Design review of a minibinder against a Shewanella BRO family protein

The target is a BRO family protein from Shewanella.

Target sequence: MRVVPDFKDGQPYFVAKDVAETLGFTHVPKANALCPSRVVLKKSEVCTAKVQTLFDSKTQPSVTLIPESDLYRLVMRSKLPSAQAFQDWVCGTVLPAIRKDGAYIMGEEKGINWK

Starting binder sequence: SHLRNFIFILKIIRRRYRRVRNSPGMSPSTRSLLSRAIRELNRMIRKNQAAAGIPDDDDDDDD

Predicted structure:
């Protein structure tokens, strides 16, 4: 799993292709469309040395990065059986119980400071 | 492998839940629910580690 620590606003970003493939998405471009906070890095653009290593010796023209919030969105949309078990538990047990307390758990912008 | 990467994703989620539970101002009922959630994540991680042939790491000190 390719990760860029402290990529933006001190937050780690993940290579969207690696996350999507891990979660059983067969069409990576379709998975990327589910990620509104994605960042597309083109090999022809000068970035920090940290992100240039993602392009290694490969011929790929671009890499898509996603933050933790988009990673959660992919987890919740995965058809992988293990991911569906997690989805069922979160949706059927965790979120209903937390709704009364107003606590922030999954990918929301408001709530407890995560940093 | 997919199982190793999925375990990594579950560990990211567990780390987030631990940070939220340990946040100042969290109600006792919410802390208790998050501790239960973390224990279920530990169960899911152990299940996938066993399927991948990875030894159980005893990383449940807050659970």
């Amino acid at each position: 799993m390719r990760v860029v620590p402290d990529f933006k606003d001190g937050q780690p970003y993940f290579v969207a292709k690696d996350v999507a493939e891990t979660l059983g998405f067969t069409h990576v471009p379709k998975a990327n469309a589910l990620c509104p906070s994605r960042v597309v890095l083109k090999k022809s653009e000068v970035c920090t040395a940290k992100v240039q290593t993602l392009f290694d010796s490969k011929t790929q023209p671009s890499v898509t990065l996603i933050p933790e919030s988009d990673l959660y969105r992919l987890v919740m949309r995965s058809k992988l059986p293990s991911a569906q078990a997690f989805q069922d538990w979160v949706c059927g047990t965790v979120l209903p119980a937390i709704r009364k307390d107003g606590a922030y758990i999954m990918g929301e912008e408001k709530g407890i400071n995560w940093k | 492998s997919h199982l190793r990467n999925f375990i990594f994703i579950l560990k990211i989620i567990r780390r987030r839940y631990r940070r939220v539970r340990n946040s100042p101002g969290m109600s006792p009922s919410t802390r208790s629910l998050l501790s239960r959630a973390i224990r279920e994540l530990n169960r899911m991680i152990r299940k996938n580690q066993a399927a991948a042939g990875i030894p159980d790491d005893d990383d449940d000190d807050d659970d």

Every structure and binding effect described here is a computed prediction, not a measurement.

Round 1 tries Y17F, under which predicted binding is essentially unaffected. Tyr17, on the binder's first helix, only grazes target Phe86, Trp89 and Val90. Without the hydroxyl, the ring settles against target Trp89 and Val94, but binder Met44 loses target Phe86, which may offset the closer fit. The starting design remains the current lead.

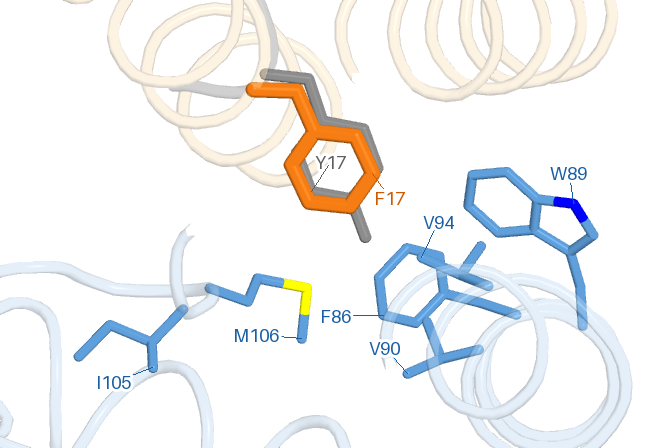
Y17F near target Phe86, Trp89 and Val94, with the old side chain gray, the new one orange and target residues blue. Dashes in these pictures mark polar contacts in a single prediction; the text follows the consensus of the predictions, so the two can differ.

Summed up in a word, the prediction for I9A/R16L in round 2 is worse. On the first helix, Ile9 rests against target Met1, Thr22 and Leu23, while Arg16 forms a salt bridge with target Glu68. The variant has no reliable bound model, and the lost bulk, the lost charge or both could be responsible.

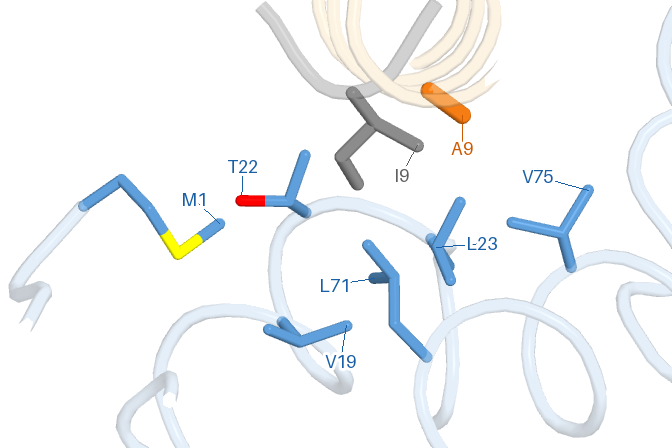
I9A among target Met1, Thr22, Leu23 and Leu71.

The computed outcome for F8D in round 3, compared with the current lead, is a loss. Binder Phe8 covers target Met1 and Val3. The aspartate cannot be placed with confidence, but a short, charged side chain is probably a poor partner for this nonpolar patch.

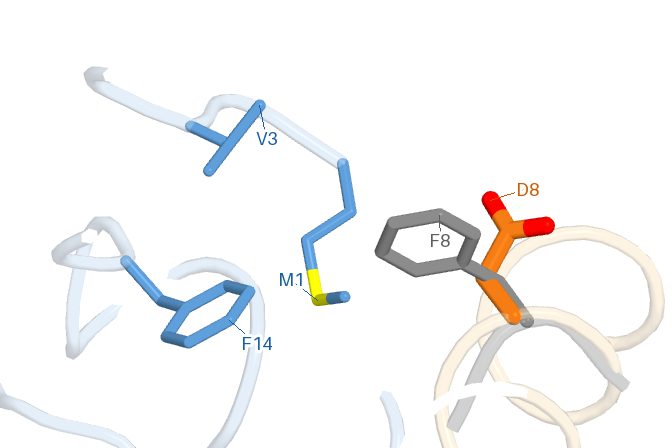
F8D beside target Met1, Val3 and Phe14.

After F6S in round 4, the expected affinity is lower. Binder Phe6 lies against target Leu23, Ser82 and Ala83. Serine is likely too small and polar to replace that ring, though the variant's bound geometry is uncertain.

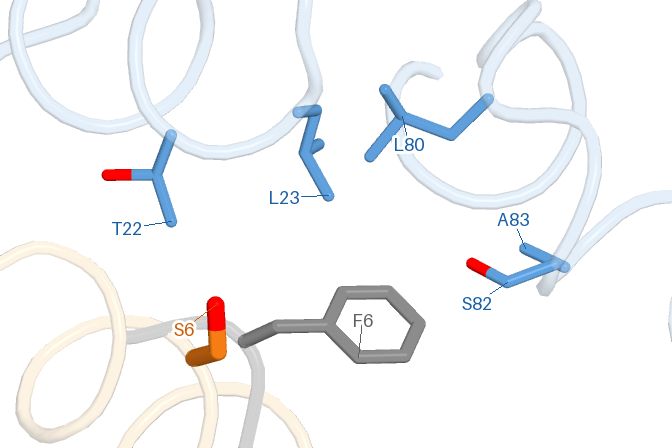
F6S near target Leu23, Ser82 and Ala83.

Introduce I9W in round 5 and predicted binding declines. No dependable complex emerges, but tryptophan may be too bulky for the space that binder Ile9 fills beside target Met1, Thr22 and Leu23.

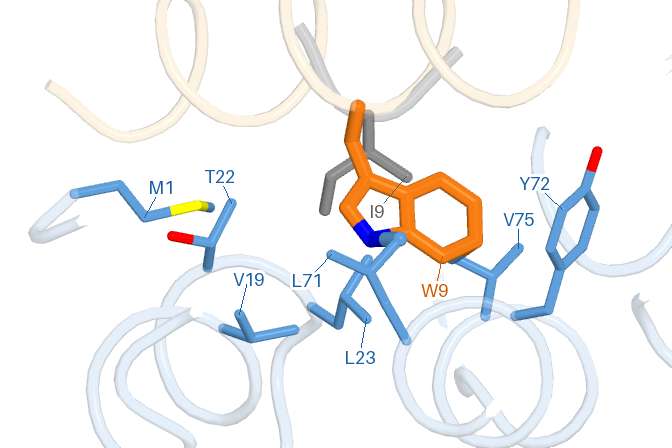
I9W among target Met1, Thr22, Leu23 and Tyr72.

Under A37F/E40D in round 6, modelled binding is better. On the binder's second helix, Ala37 reaches only target Trp89, whereas Phe37 extends across Val94, Ala97 and Ile98 as well. Asp40 keeps the glutamate's contact with target Trp89 and adds a hydrogen bond to it. Elsewhere, binder Ile9 gains target Leu71, Leu10 gains target Phe86 and Asn48 hydrogen-bonds to target Ser82, while Ile12 leaves target Glu68. Both the nonpolar coverage and the hydrogen bonds may help, and the two swaps enter the current lead together.

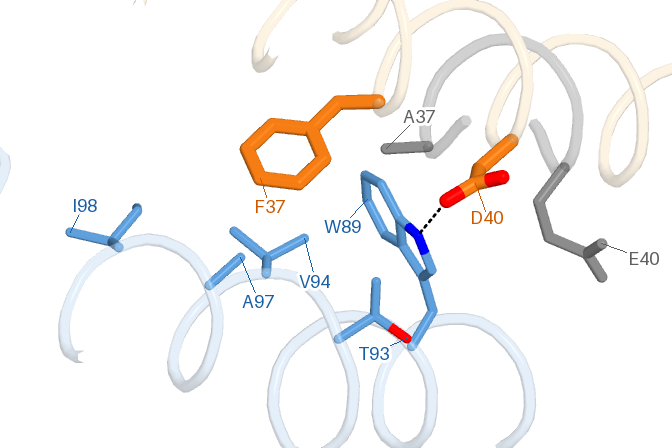
A37F/E40D facing target Trp89, Val94, Ala97 and Ile98.

For R16Y/F37L in round 7, the one-word prediction is worse. Binder Tyr16 gives up the salt bridge to target Glu68 and finds no lasting partner. Leu37 holds target Trp89 and Val94 but falls short of Ala97 and Ile98. Either loss could explain the result.

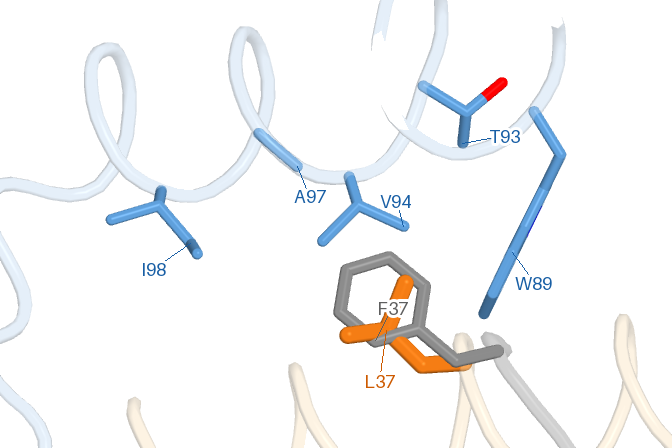
F37L facing target Trp89, Val94, Ala97 and Ile98.

Against the current lead, the computed outcome for F37R in round 8 is a large loss. The variant cannot be positioned reliably. Replacing binder Phe37 presumably strips the cover from target Trp89, Val94, Ala97 and Ile98 and offers this hydrophobic surface a charge instead.

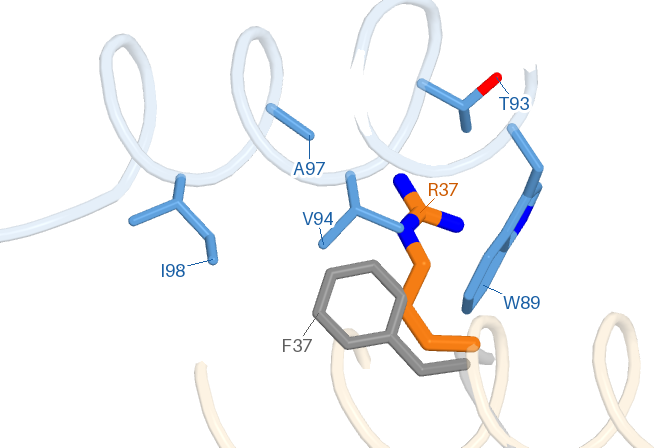
F37R near target Trp89, Val94, Ala97 and Ile98.

After F6S is repeated on the current lead in round 9, predicted affinity is much lower. Again there is no trustworthy bound structure. The changes to the second helix apparently cannot replace binder Phe6's hold on target Leu23, Ser82 and Ala83.

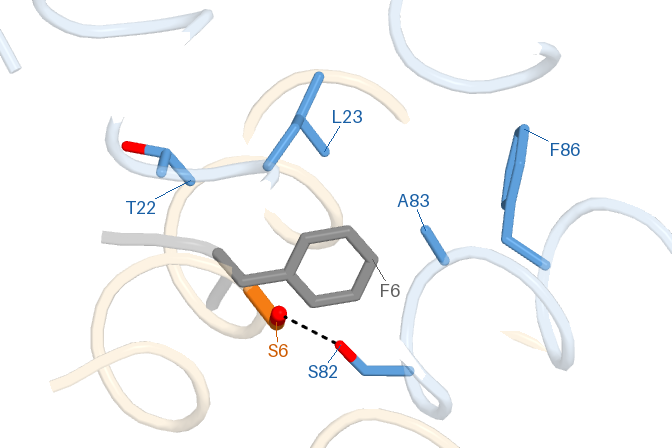
F6S beside target Leu23, Ser82, Ala83 and Phe86.

Introduce N5G in round 10 and the result is a predicted improvement. Asn5, on the first helix, leans on target Thr22, while glycine only brushes Thr22 and Met1. Binder His2, however, gains a hydrogen bond to the target's Thr22 backbone and a contact with its Leu80. Removing the side chain may let this end of the helix sit closer. The swap is kept.

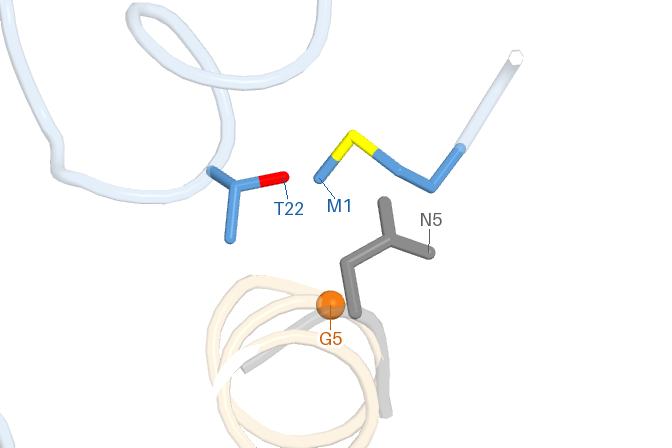
N5G next to target Met1 and Thr22.

Under P28K/L33F in round 11, modelled binding is far worse. On the second helix, neither proline nor lysine at position 28 steadily engages the target, and Phe33 meets target Ala97, Ile98 and Asp101 just as leucine does. Binder Phe37 loses target Ile98, but the contacts do not explain so large a drop.

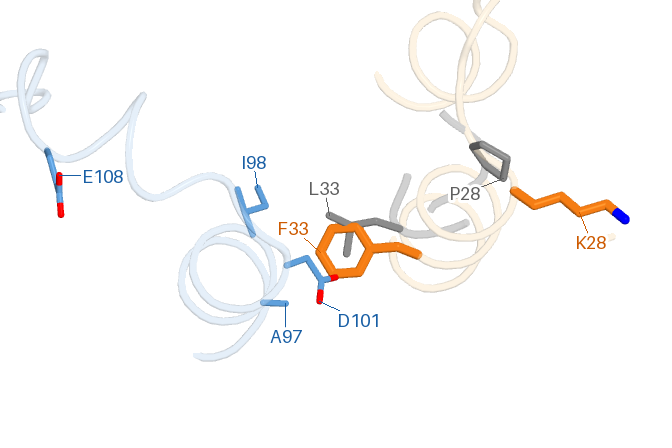
P28K/L33F with target Ala97, Ile98, Asp101 and Glu108.

In a word, the prediction for Y17F/L34W in round 12 is better. Binder Tyr17 skims target Tyr72, Trp89 and Val94, whereas Phe17 sits against Trp89. On the second helix, Leu34 has no stable target contact, but the larger Trp34 reaches target Ile98. Since Y17F alone is neutral in round 1, the tryptophan's nonpolar contact is the likelier contributor, although the background has changed. Both swaps carry forward.

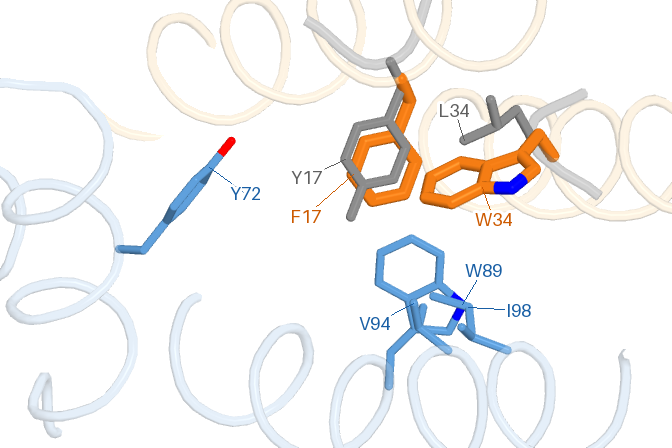
Y17F/L34W with target Tyr72, Trp89, Val94 and Ile98.

The computed outcome for I9V/L41Y in round 13, relative to the current lead, is a heavy loss. Binder Val9 retains target Leu71 but loses Met1, Thr22 and Leu23. Tyr41, on the second helix, keeps leucine's contacts with target Phe86 and Trp89, yet binder Leu10 leaves Phe86 and Asp40 loses its hydrogen bond to Trp89. Underfilling at position 9 and crowding at 41 are both plausible.

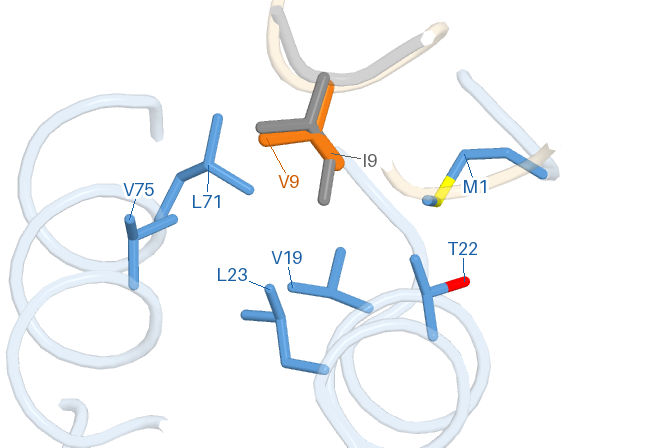
I9V among target Met1, Thr22, Leu23 and Leu71.

After R16Y/M44W in round 14, expected affinity is far lower. Binder Tyr16 trades the salt bridge for glancing contact with target Glu68 and Tyr72. Trp44 adds target Ala85 to methionine's Phe86 and Trp89 contacts, but may displace its neighbours, as binder Leu41 leaves Phe86 and Asn48 loses its bond to target Ser82. Binder His2 also exchanges its hydrogen bond to target Thr22 for simple contact. The effects of the two swaps cannot be separated.

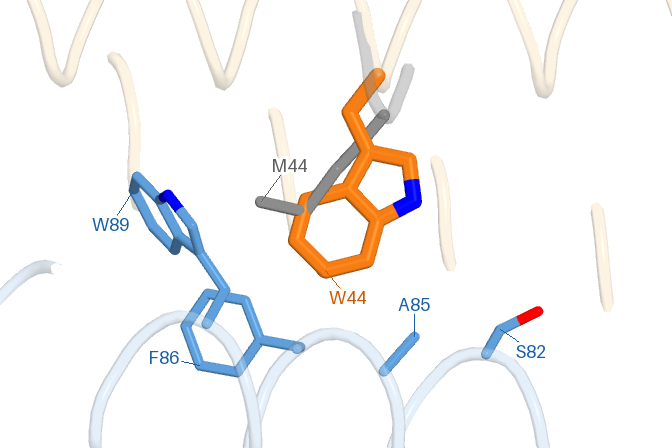
M44W beside target Ser82, Ala85, Phe86 and Trp89.

Introduce H2S/I9W in round 15 and predicted binding falls sharply. Binder His2 hydrogen-bonds to the target backbone at Glu21 and Thr22 and touches Leu80, while serine merely rests on Thr22. Trp9 keeps target Met1 and Leu71 but shifts from Thr22 and Leu23 to Tyr72, Val75 and Phe86. Binder Ile13 and Leu41 both lose Phe86, suggesting crowding on top of the missing hydrogen bonds.

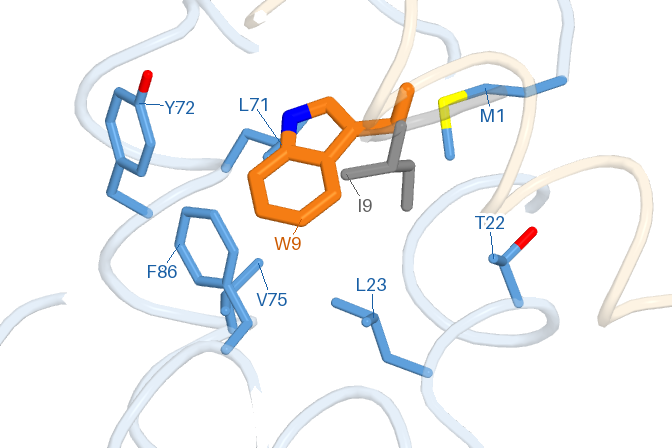
I9W among target Met1, Leu71, Tyr72, Val75 and Phe86.

Under I13V in round 16, modelled binding is about the same. The smaller side chain, on the first helix, still reaches target Tyr72 and Phe86. Binder Phe6 gains target Phe86 and Phe17 gains target Val94, perhaps balancing packing lost by binder Ile9, Arg16 and Leu41. The current lead keeps Ile13.

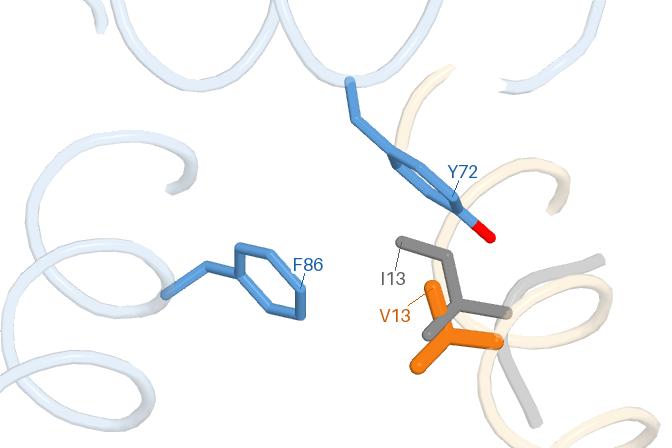
I13V against target Tyr72 and Phe86.

For F8H/M44Q in round 17, the word for the prediction is neutral. Binder His8 keeps target Met1 but loses Val3, and Gln44 only grazes target Phe86 and Trp89, where methionine packs. These positions seem to tolerate some polarity, but neither swap is adopted.

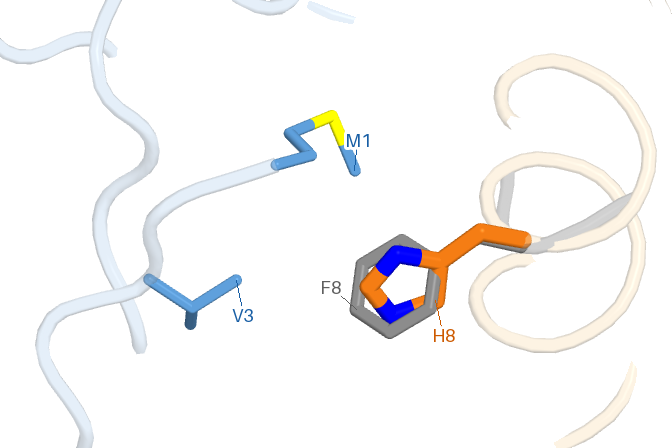
F8H beside target Met1 and Val3.

The best design overall comes from round 12. It carries N5G/Y17F/L34W/A37F/E40D and is predicted to bind far better than the start, with a confidently modelled interface.

Final binder sequence: SHLRGFIFILKIIRRRFRRVRNSPGMSPSTRSLWSRFIRDLNRMIRKNQAAAGIPDDDDDDDD

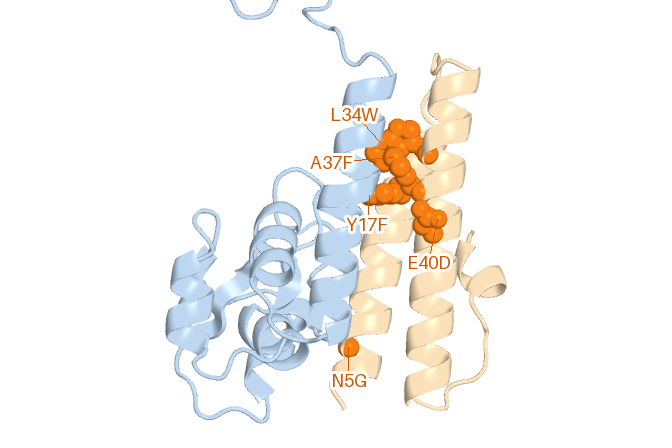
The final complex, with the target pale blue, the binder pale orange and side chains that differ from the start as orange spheres.

The predictions favor broad hydrophobic coverage from both binder helices. On the first, that means Phe6 against target Leu23, Ser82 and Ala83, and isoleucine at position 9, where every variant with a smaller or larger residue fares worse, though only tryptophan is tested alone. Glycine suits position 5, position 13 accepts isoleucine or valine, and position 8 tolerates histidine but not aspartate. On the second helix, the favored arrangement has aromatic Phe37 and Trp34 covering the target surface from Trp89 to Ile98, with Leu41 against target Phe86 and Trp89.

The favored designs also keep polar anchors, from binder His2 to the target backbone, Arg16 to target Glu68, Thr30 to target Asp101, Asp40 to target Trp89 and Asn48 to target Ser82. The predictions argue most directly against serine at binder position 6, tryptophan at 9, and the charges tried at 8 and 37. Replacing Arg16 or putting aromatics at 33, 41 or 44 also looks unfavorable, although that evidence comes only from paired swaps.